Target, CIC11C00000005321 from [Candida] intermedia: MSDPEKLSPGQEAVLMELEMILTTVKQIDSNLQKSIALLDDKSIDYTEIVHTNTKRIVEILELFGATQQ

Starting antibody Fv, with the heavy (H:) and light (L:) chains each numbered sequentially: VH: QVQLQQSGAELMNPGASVKISCKSTGYTFTRYPMEWVKQRPGHGLEWMGEIIIRLGLTNHNEKFKGKAIFTADASSNTAYMELSSLTSEDSAVYYCARPVGVLAYGLGYWGQGTLVTVSA VL: DVLMTQTPLSLPVSLGDQASISCRSSQTLLLSNGNNNLEWYLQKPGQSPKLLIYKASNRYSGVPDRVSGSGSGTDFTLKISRVEAEDLGVYYCFQGLFYPYTFGGGTKLEIK

Predicted starting complex, target first:
């Protein structure tokens, strides 16, 4: 990763968008898990699908972190 | 060097509010989120929530929604946490912490902790 | 919430012993790229927590080689070869993958 203290304006904009996406996905995941718990325990596969999507976005962000070095 | 300097210990009456500060030096304050962590005496660490300063957004552990408010002042490089309607359950050490990087790193930088004691 | 269960709660040792601490998560922390979103922290008496291990097995800056992390998915281990006085304190595992972020209950490493 390049020095995170010396990001170009374009790099800043990309990180801002990715941070917004990540935060939003984590919040949606959390809200869905609460809703699933209130409605039906039998939705284990549904829970796994939601968590898998969150993990994929984290993976993408880690890739950007590595390429910035 | 990155430093997080927290405000001093507080002795509070039940029902009052307290505002804890976390002053940052040595890095670009707005670039990183700030995490808040509670530790009751003899208990473990508990994540309270965060402020994503770059975005102006907060995320709470549901347990602390309505108890804690997270704010930040970019002109003074200071994050704040306000605790309201204090009870004995709020007696704890409170930490601010920052991740090592913008993405996917652990909490490498911690404030020294602020003890809040709520009288019985 | 992702439950993080640490064992043991207390681990008495003699200096020079090997120590092993377990952390189990109620959800897998393994990403398809092979990384595990799992961290270990040490809190020495009277101090703030400090980061030891990130991504389950990577040592943070300044952490000695005798401290190592391993495991994957839901089952993780922190090992300390040859315990020294500076290793004493409470160890916490932590996940920052899913909101709310959660710590394990802690394991106190102390002298017999």
């Amino acid at each position: 990763m390049s020095d995170p203290e010396k990001l170009s304006p374009g790099q800043e904009a990309v990180l801002m968008e990715l941070e917004m996406i990540l935060t939003t996905v984590k919040q949606i995941d959390s809200n869905l898990q609460k809703s699933i718990a209130l409605l039906d325990d039998k939705s284990i596969d549904y829970t796994e699908i939601v968590h898998t999507n969150t993990k994929r976005i984290v993976e993408i962000l880690e890739l950007f972190g590595a390429t910035q070095q | 060097q990155v430093q997080l300097q927290q405000s001093g210990a507080e002795l509070m009456n039940p029902g009052a509010s307290v505002k804890i500060s976390c002053k940052s030096t040595g890095y670009t304050f707005t670039r990183y989120p700030m995490e808040w962590v509670k530790q009751r005496p003899g208990h473990g660490l508990e994540w309270m929530g965060e402020i994503i300063i770059r975005l102006g957004l907060t995320n709470h552990n549901e347990k602390f929604k309505g108890k804690a408010i997270f704010t930040a002042d970019a002109s003074s490089n200071t994050a704040y946490m306000e605790l309201s309607s204090l009870t004995s359950e709020d007696s704890a050490v409170y930490y601010c912490a920052r991740p090592v990087g913008v993405l996917a790193y652990g909490l490498g930088y911690w404030g020294q902790g602020t003890l809040v004691t709520v009288s019985a | 919430d992702v439950l993080m269960t640490q064992t043991p709660l207390s681990l008495p040792v003699s200096l020079g012993d090997q120590a092993s601490i377990s952390c189990r998560s109620s959800q897998t922390l393994l990403l398809s790229n092979g990384n595990n979103n799992l961290e270990w922290y040490l809190q020495k008496p009277g101090q703030s927590p400090k980061l030891l291990i990130y991504k389950a097995s990577n040592r943070y800056s300044g952490v000695p080689d005798r401290v190592s992390g391993s495991g994957s998915g839901t089952d993780f281990t922190l090992k300390i070869s040859r315990v020294e006085a500076e290793d004493l304190g409470v160890y916490y595992c932590f996940q920052g993958l899913f909101y709310p972020y959660t710590f394990g209950g802690g394991t106190k490493l102390e002298i017999k």

Every structure and binding outcome here came from computation rather than experiment.

## Mutant 1

In the H:T28E mutant, predicted recognition of the target was poorer than in the starting design. H:Thr28, in CDR-H1, had hydrogen-bonded to target Glu5 through both side chain and backbone. The mutant could not be placed reliably, but a carboxylate would probably repel that glutamate.

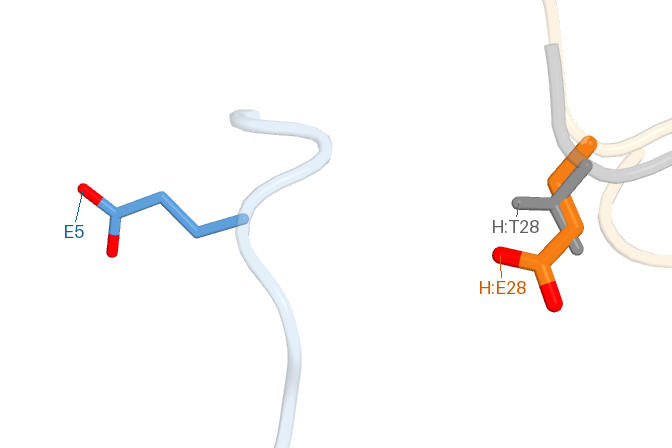
H:T28E beside target Glu5, with the old side chain gray, the new one orange and target residues blue. Here and below, any dashes link polar atoms that lie close in one sampled model; the text counts only contacts that most of the models share.

## Mutant 2

Under H:R54Y+L:N35R, predicted affinity moved downward. H:Arg54, in CDR-H2, had formed salt bridges with target Glu12 and Glu19 and rested against Met16, while L:Asn35 had hydrogen-bonded to target Glu62. The new contacts were uncertain. Tyrosine cannot form those salt bridges, although either substitution could have been responsible.

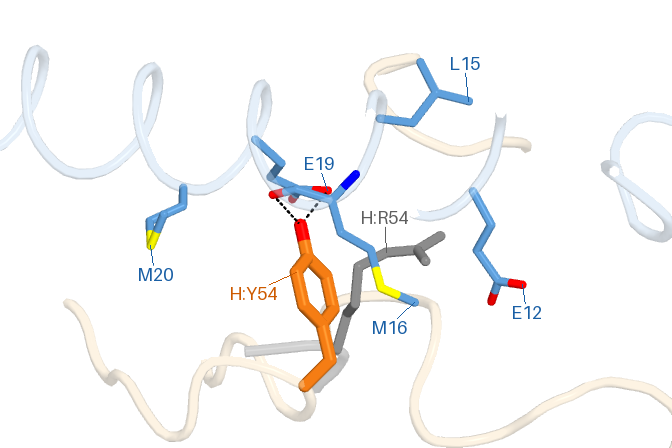
H:R54Y with target Glu12, Leu15, Met16, Glu19 and Met20.

## Mutant 3

H:Y27R+L:Y99N was built from the working design, still the starting sequence, and was predicted to be the weaker binder. H:Tyr27 had only grazed target Glu5, whereas L:Tyr99, in CDR-L3, had lain against target Lys26 and Gln27. No dependable pose emerged. Losing the broad ring at L:99 was a plausible cause, though it was not isolated.

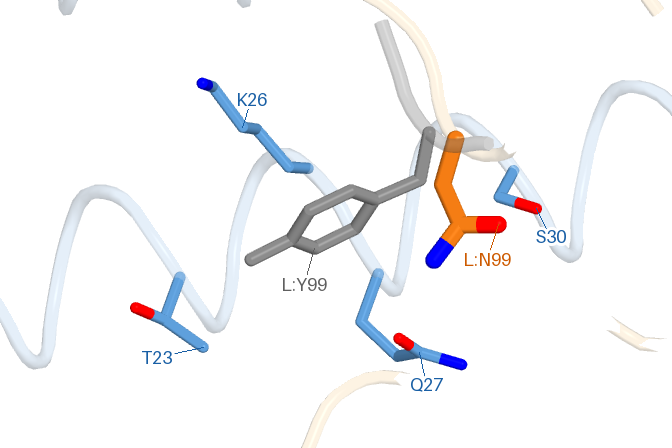
L:Y99N overlaid on the earlier pose, with target Thr23, Lys26, Gln27 and Ser30.

## Mutant 4

The computed effect of L:L97Y on binding was detrimental. L:Leu97, in CDR-L3, had nestled against target Lys55 and Val58. The mutant's placement was unresolved, but a long, rigid phenol may have suited that space less well than a compact aliphatic group.

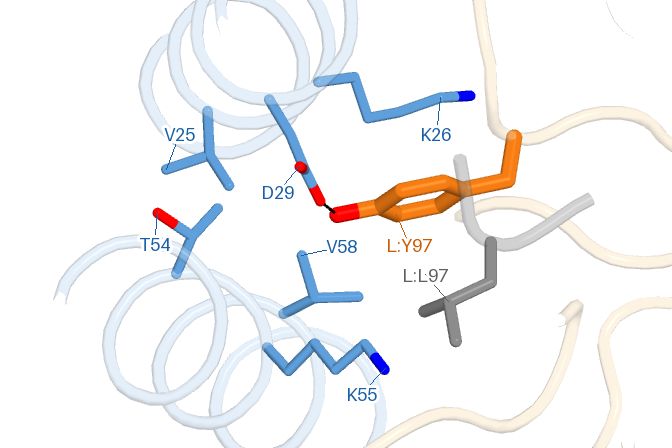
L:L97Y with target Lys26, Thr54, Lys55, Val58 and neighbors.

## Mutant 5

The short version for H:L103I: predicted binding was worse. H:Leu103, in CDR-H3, had made hydrophobic contact with target Leu15 and Leu61. Isoleucine is equally large but branches closer to the backbone, so shape probably mattered, although there was no trustworthy pose to confirm it.

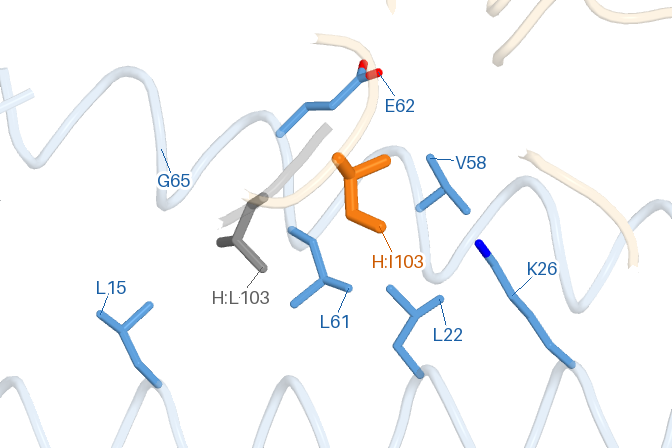
H:L103I overlaid on the earlier pose, with target Leu15, Leu22, Leu61 and neighbors.

## Mutant 6

In the L:S32Q mutant, modelled recognition was poorer. L:Ser32, in CDR-L1, had held target Glu59 with side-chain and backbone hydrogen bonds. Glutamine's contacts could not be established. It can also donate hydrogen bonds, but its extra length may have spoiled this close arrangement.

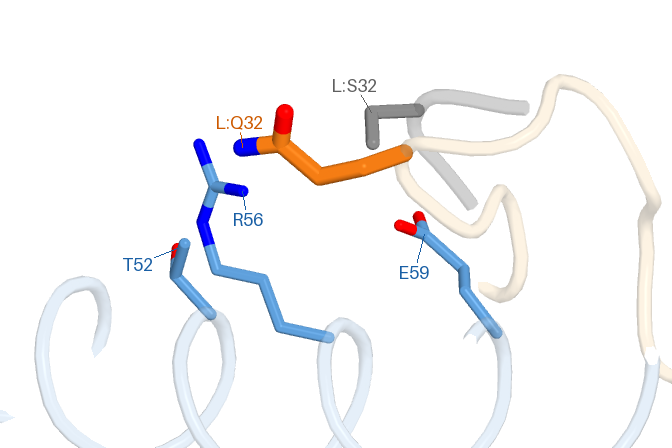
L:S32Q overlaid on the earlier pose, with target Thr52, Arg56 and Glu59.

## Mutant 7

Under H:L55F, expected affinity fell. H:Leu55, in CDR-H2, had sat against target Met16, Glu19 and Met20. The mutant yielded no reliable arrangement. Since phenylalanine is also hydrophobic, its larger, flatter shape was the likely difficulty.

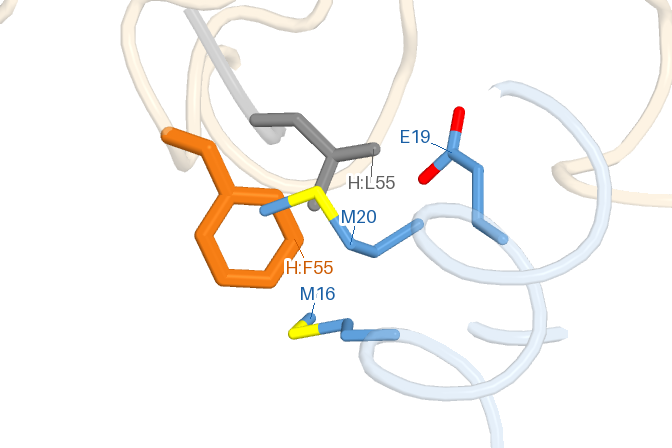
H:L55F with target Met16, Glu19 and Met20.

## Mutant 8

H:G101L, built from the working design, was predicted to be the stronger binder. Neither glycine nor leucine at this CDR-H3 position touched the target consistently. Elsewhere, H:Val102 gained contact with target Leu15, and the L:Thr28 backbone bonded to target Lys55. H:Arg31 lost its packing against target Pro4, and L:Asn33 lost its hold on target Glu59.

Direct contacts did not explain the gain, though replacing a flexible glycine may have steadied the loop. This mutant became the working design.

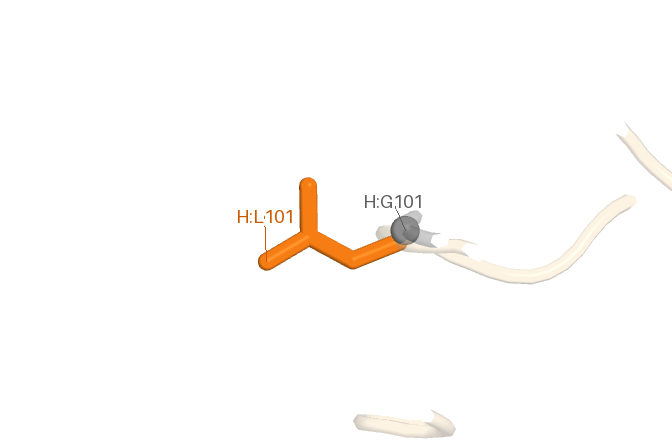
H:G101L, with no target residue close enough to draw.

## Mutant 9

The predicted effect of L:L31F+L:N33D on binding was strongly detrimental. In CDR-L1, L:Leu31 had contacted target Lys55, Val58 and Glu59, and L:Asn33 had hydrogen-bonded to target Glu62. The new geometry was uncertain. Aspartate would bring negative charge toward these glutamates, a plausible penalty, but the pair did not separate that from the added bulk at L:31.

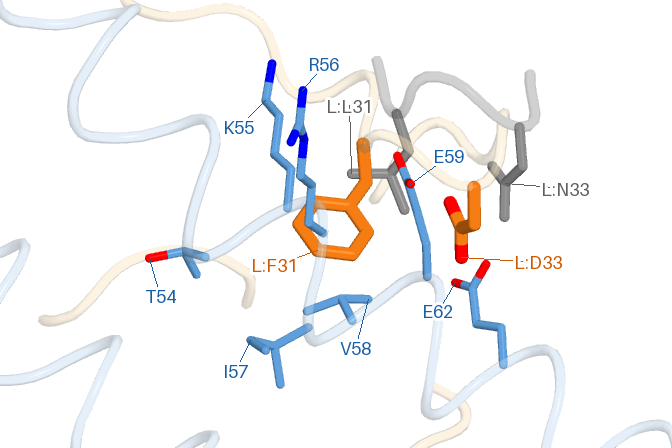
L:L31F+L:N33D overlaid on the earlier pose, with target Lys55, Val58, Glu59, Glu62 and neighbors.

## Mutant 10

The short version for L:Y101F: computed binding was worse. L:Tyr101, in CDR-L3, had hydrogen-bonded to target Lys26. Although the mutant could not be positioned with confidence, it lacked only the hydroxyl, which suggested that this bond mattered.

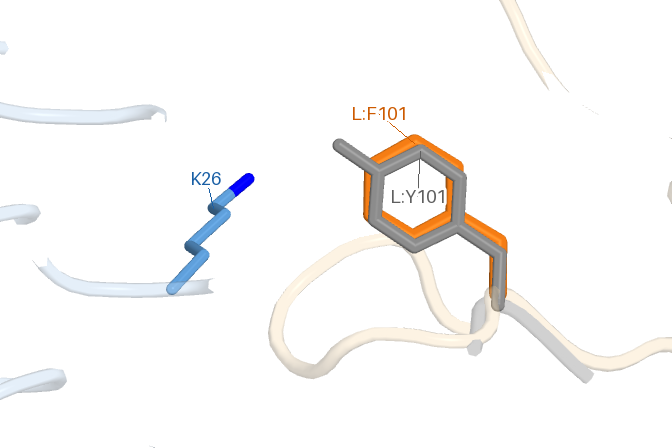
L:Y101F with target Lys26.

## Mutant 11

In the L:S32Y mutant, predicted recognition was much poorer. L:Ser32 had still been making both hydrogen bonds to target Glu59, and no dependable pose replaced that arrangement. Together with the glutamine result, this suggested that the site needed a short side chain, and that a hydroxyl on a large ring was no substitute.

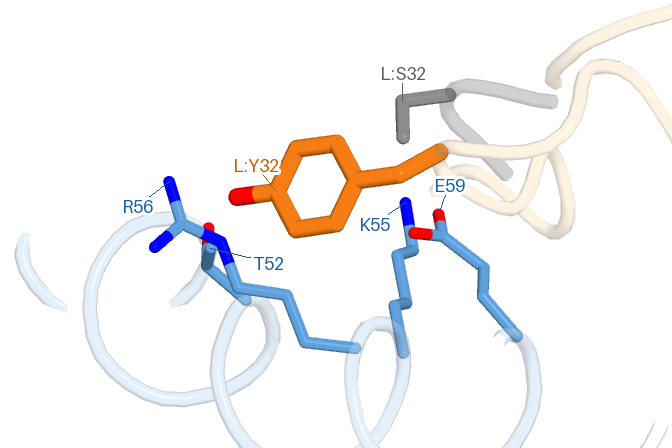
L:S32Y overlaid on the earlier pose, with target Thr52, Lys55, Arg56 and Glu59.

## Mutant 12

Under H:R54A, modelled affinity dropped sharply. Alanine removed both the charge that had paired with target Glu12 and Glu19 and the long chain that had covered Met16. The resulting contacts were unknown, but this single substitution supported the importance of H:Arg54, which mutant 2 had only hinted at.

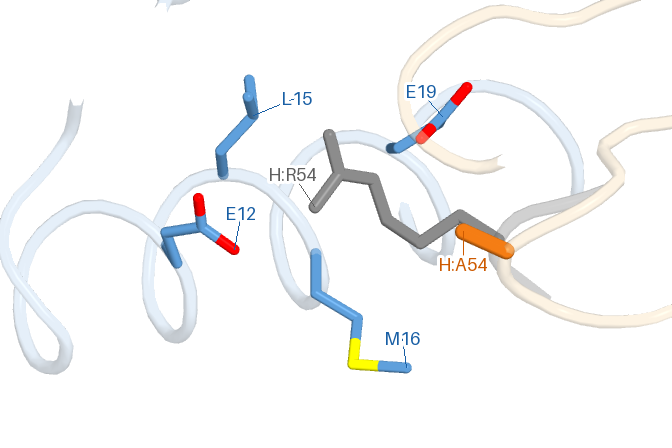
H:R54A overlaid on the earlier pose, with target Glu12, Leu15, Met16 and Glu19.

## Mutant 13

H:Y27L+L:T28Q, made from the working design, was the weaker binder by prediction. H:Tyr27 had only brushed target Met1 and Glu5. L:Thr28 had bonded to target Lys55 through its backbone, which glutamine could in principle also do. With no reliable pose, the contacts left this loss unexplained.

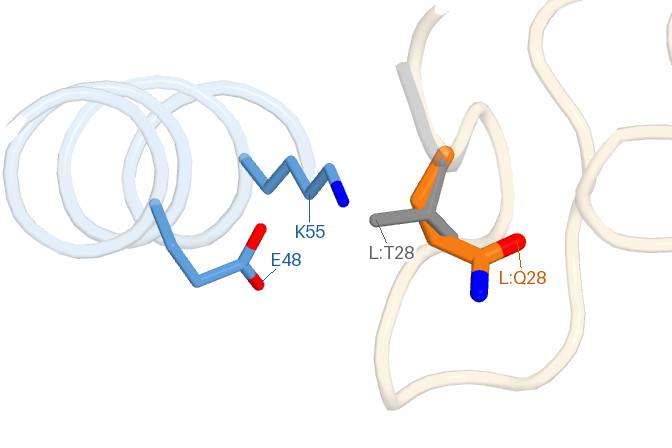
L:T28Q with target Glu48 and Lys55.

## Mutant 14

The computed effect of H:I52R on binding was favorable. H:Ile52, in CDR-H2, had touched only target Thr23. Arginine kept that contact, lay along target Glu19 and formed a salt bridge with it. H:Arg31 also gained contact with target Leu15, and H:Leu103 with target Leu18 and Glu19.

These gains apparently outweighed having the new positive charge near target Lys26. The substitution was carried forward.

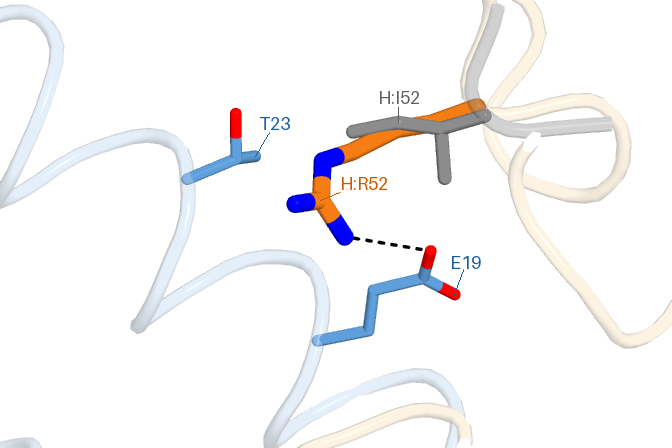
H:I52R with target Glu19 and Thr23.

## Mutant 15

The short version for H:Y105H+L:Y99F: predicted binding was better. H:Tyr105, in CDR-H3, had skimmed target Glu62, and histidine made no lasting contact. L:Phe99 gave up the tyrosine's hydrogen bond to target Thr23 but stayed against Lys26 and Gln27, suggesting that the ring was the useful part.

H:Tyr32 and the H:Val102 backbone gained hydrogen bonds to target Gln69, which H:Val102 also leaned against. H:Arg52 and H:Asn59 lost contact with target Thr23, and H:Arg52 no longer sat near the like charge of target Lys26. Neither substitution could be credited alone, and both entered the working design.

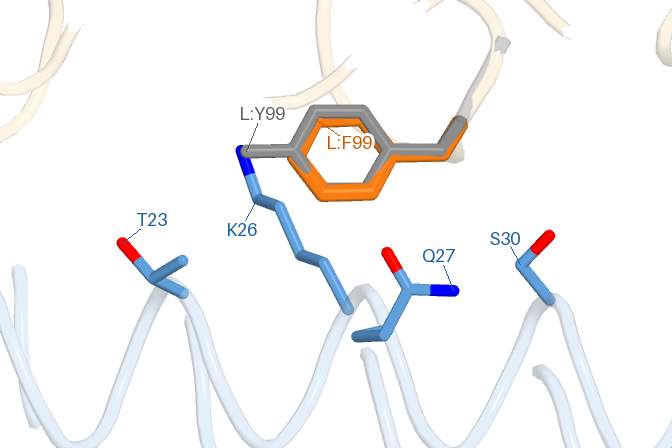
L:Y99F with target Thr23, Lys26, Gln27 and Ser30.

## Mutant 16

In the H:N59H+L:L31F mutant, modelled recognition was better. H:Asn59, in CDR-H2, had hardly reached target Thr23 and Gln27, whereas histidine settled against Thr23. L:Leu31 had by then been contacting target Lys55 and Glu59, and phenylalanine extended this to Val58 and Glu62. H:Arg52 regained target Thr23, L:Asn33 hydrogen-bonded to target Glu59, and H:Arg31 lost its packing against target Glu5.

Both rings may have helped by covering more helix surface, and both were kept. That phenylalanine fitted here pointed to L:N33D as the likelier problem in mutant 9, although the backgrounds differed.

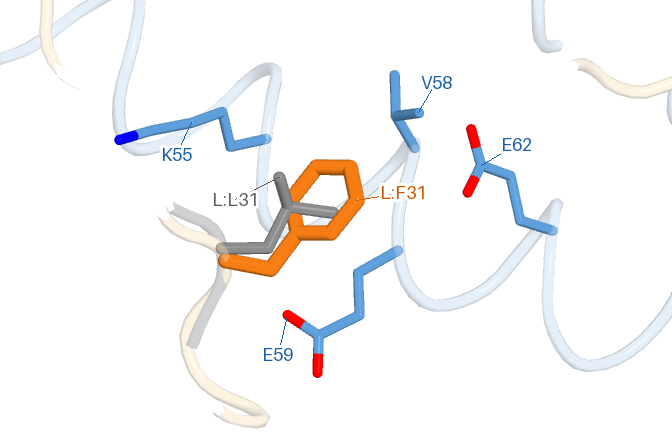
L:L31F with target Lys55, Val58, Glu59 and Glu62.

## Mutant 17

Under L:F99R, predicted affinity moved steeply downward. L:Phe99 had rested against target Lys26 and Gln27. Arginine gave no trustworthy pose, but it would remove the ring and set positive charge beside a lysine. The tyrosine, phenylalanine, asparagine and arginine results were all consistent with an aromatic preference here.

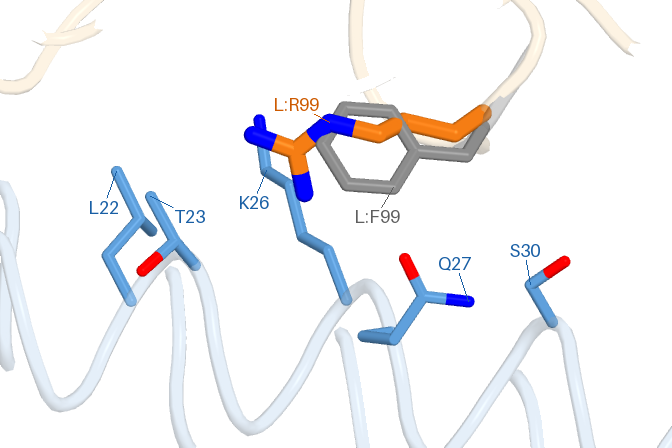
L:F99R overlaid on the earlier pose, with target Leu22, Thr23, Lys26, Gln27 and Ser30.

## The resulting design

The best design was mutant 16, carrying H:I52R+H:N59H+H:G101L+H:Y105H+L:L31F+L:Y99F. It was predicted to bind far better than the starting design, with a confidently modelled interface.

Final sequence: VH: QVQLQQSGAELMNPGASVKISCKSTGYTFTRYPMEWVKQRPGHGLEWMGEIRIRLGLTHHNEKFKGKAIFTADASSNTAYMELSSLTSEDSAVYYCARPVLVLAHGLGYWGQGTLVTVSA VL: DVLMTQTPLSLPVSLGDQASISCRSSQTLLFSNGNNNLEWYLQKPGQSPKLLIYKASNRYSGVPDRVSGSGSGTDFTLKISRVEAEDLGVYYCFQGLFFPYTFGGGTKLEIK

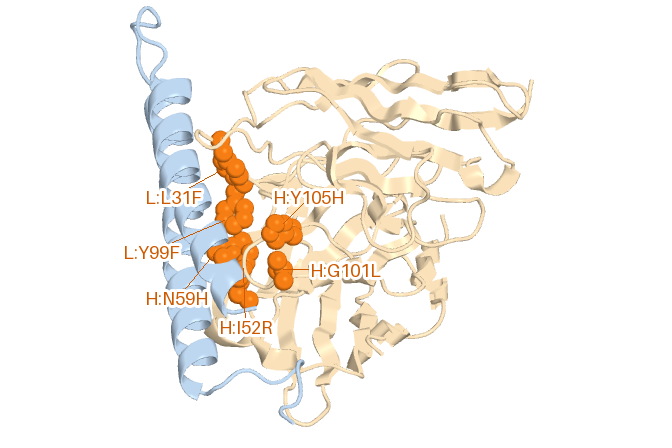
The whole final complex, with the target pale blue, the binder pale orange and side chains that differ from the start as orange spheres.

## What the predictions favored

Around target Glu12 and Glu19, the predictions favored long, positive side chains: H:Arg54 finally paired with Glu12, as did H:Arg31, and H:Arg52 paired with Glu19. The nearby hydrophobic surface suited leucine, with H:Leu55 against target Met16 and Met20, and H:Leu103 against target Leu18 and Leu22. Leucine also outperformed glycine at H:101, which touched target Gln69 in the final model.

Around target Lys26, the predictions favored a ring at L:99 and the hydroxyl of L:Tyr101. Target Lys55 and Val58 suited L:Leu97 and accommodated L:Phe31, while target Glu59 was best met by the small, neutral donors L:Ser32 and L:Asn33. The benefits of L:Phe31, L:Phe99, H:His59 and H:His105 appeared only in paired substitutions.

The predictions argued against removing H:Arg54, enlarging L:Ser32, putting aromatics at H:55 or L:97, or changing the branching at H:103. They also disfavored placing charge directly against like charge, as with glutamate at H:28, arginine at L:99 and probably aspartate at L:33.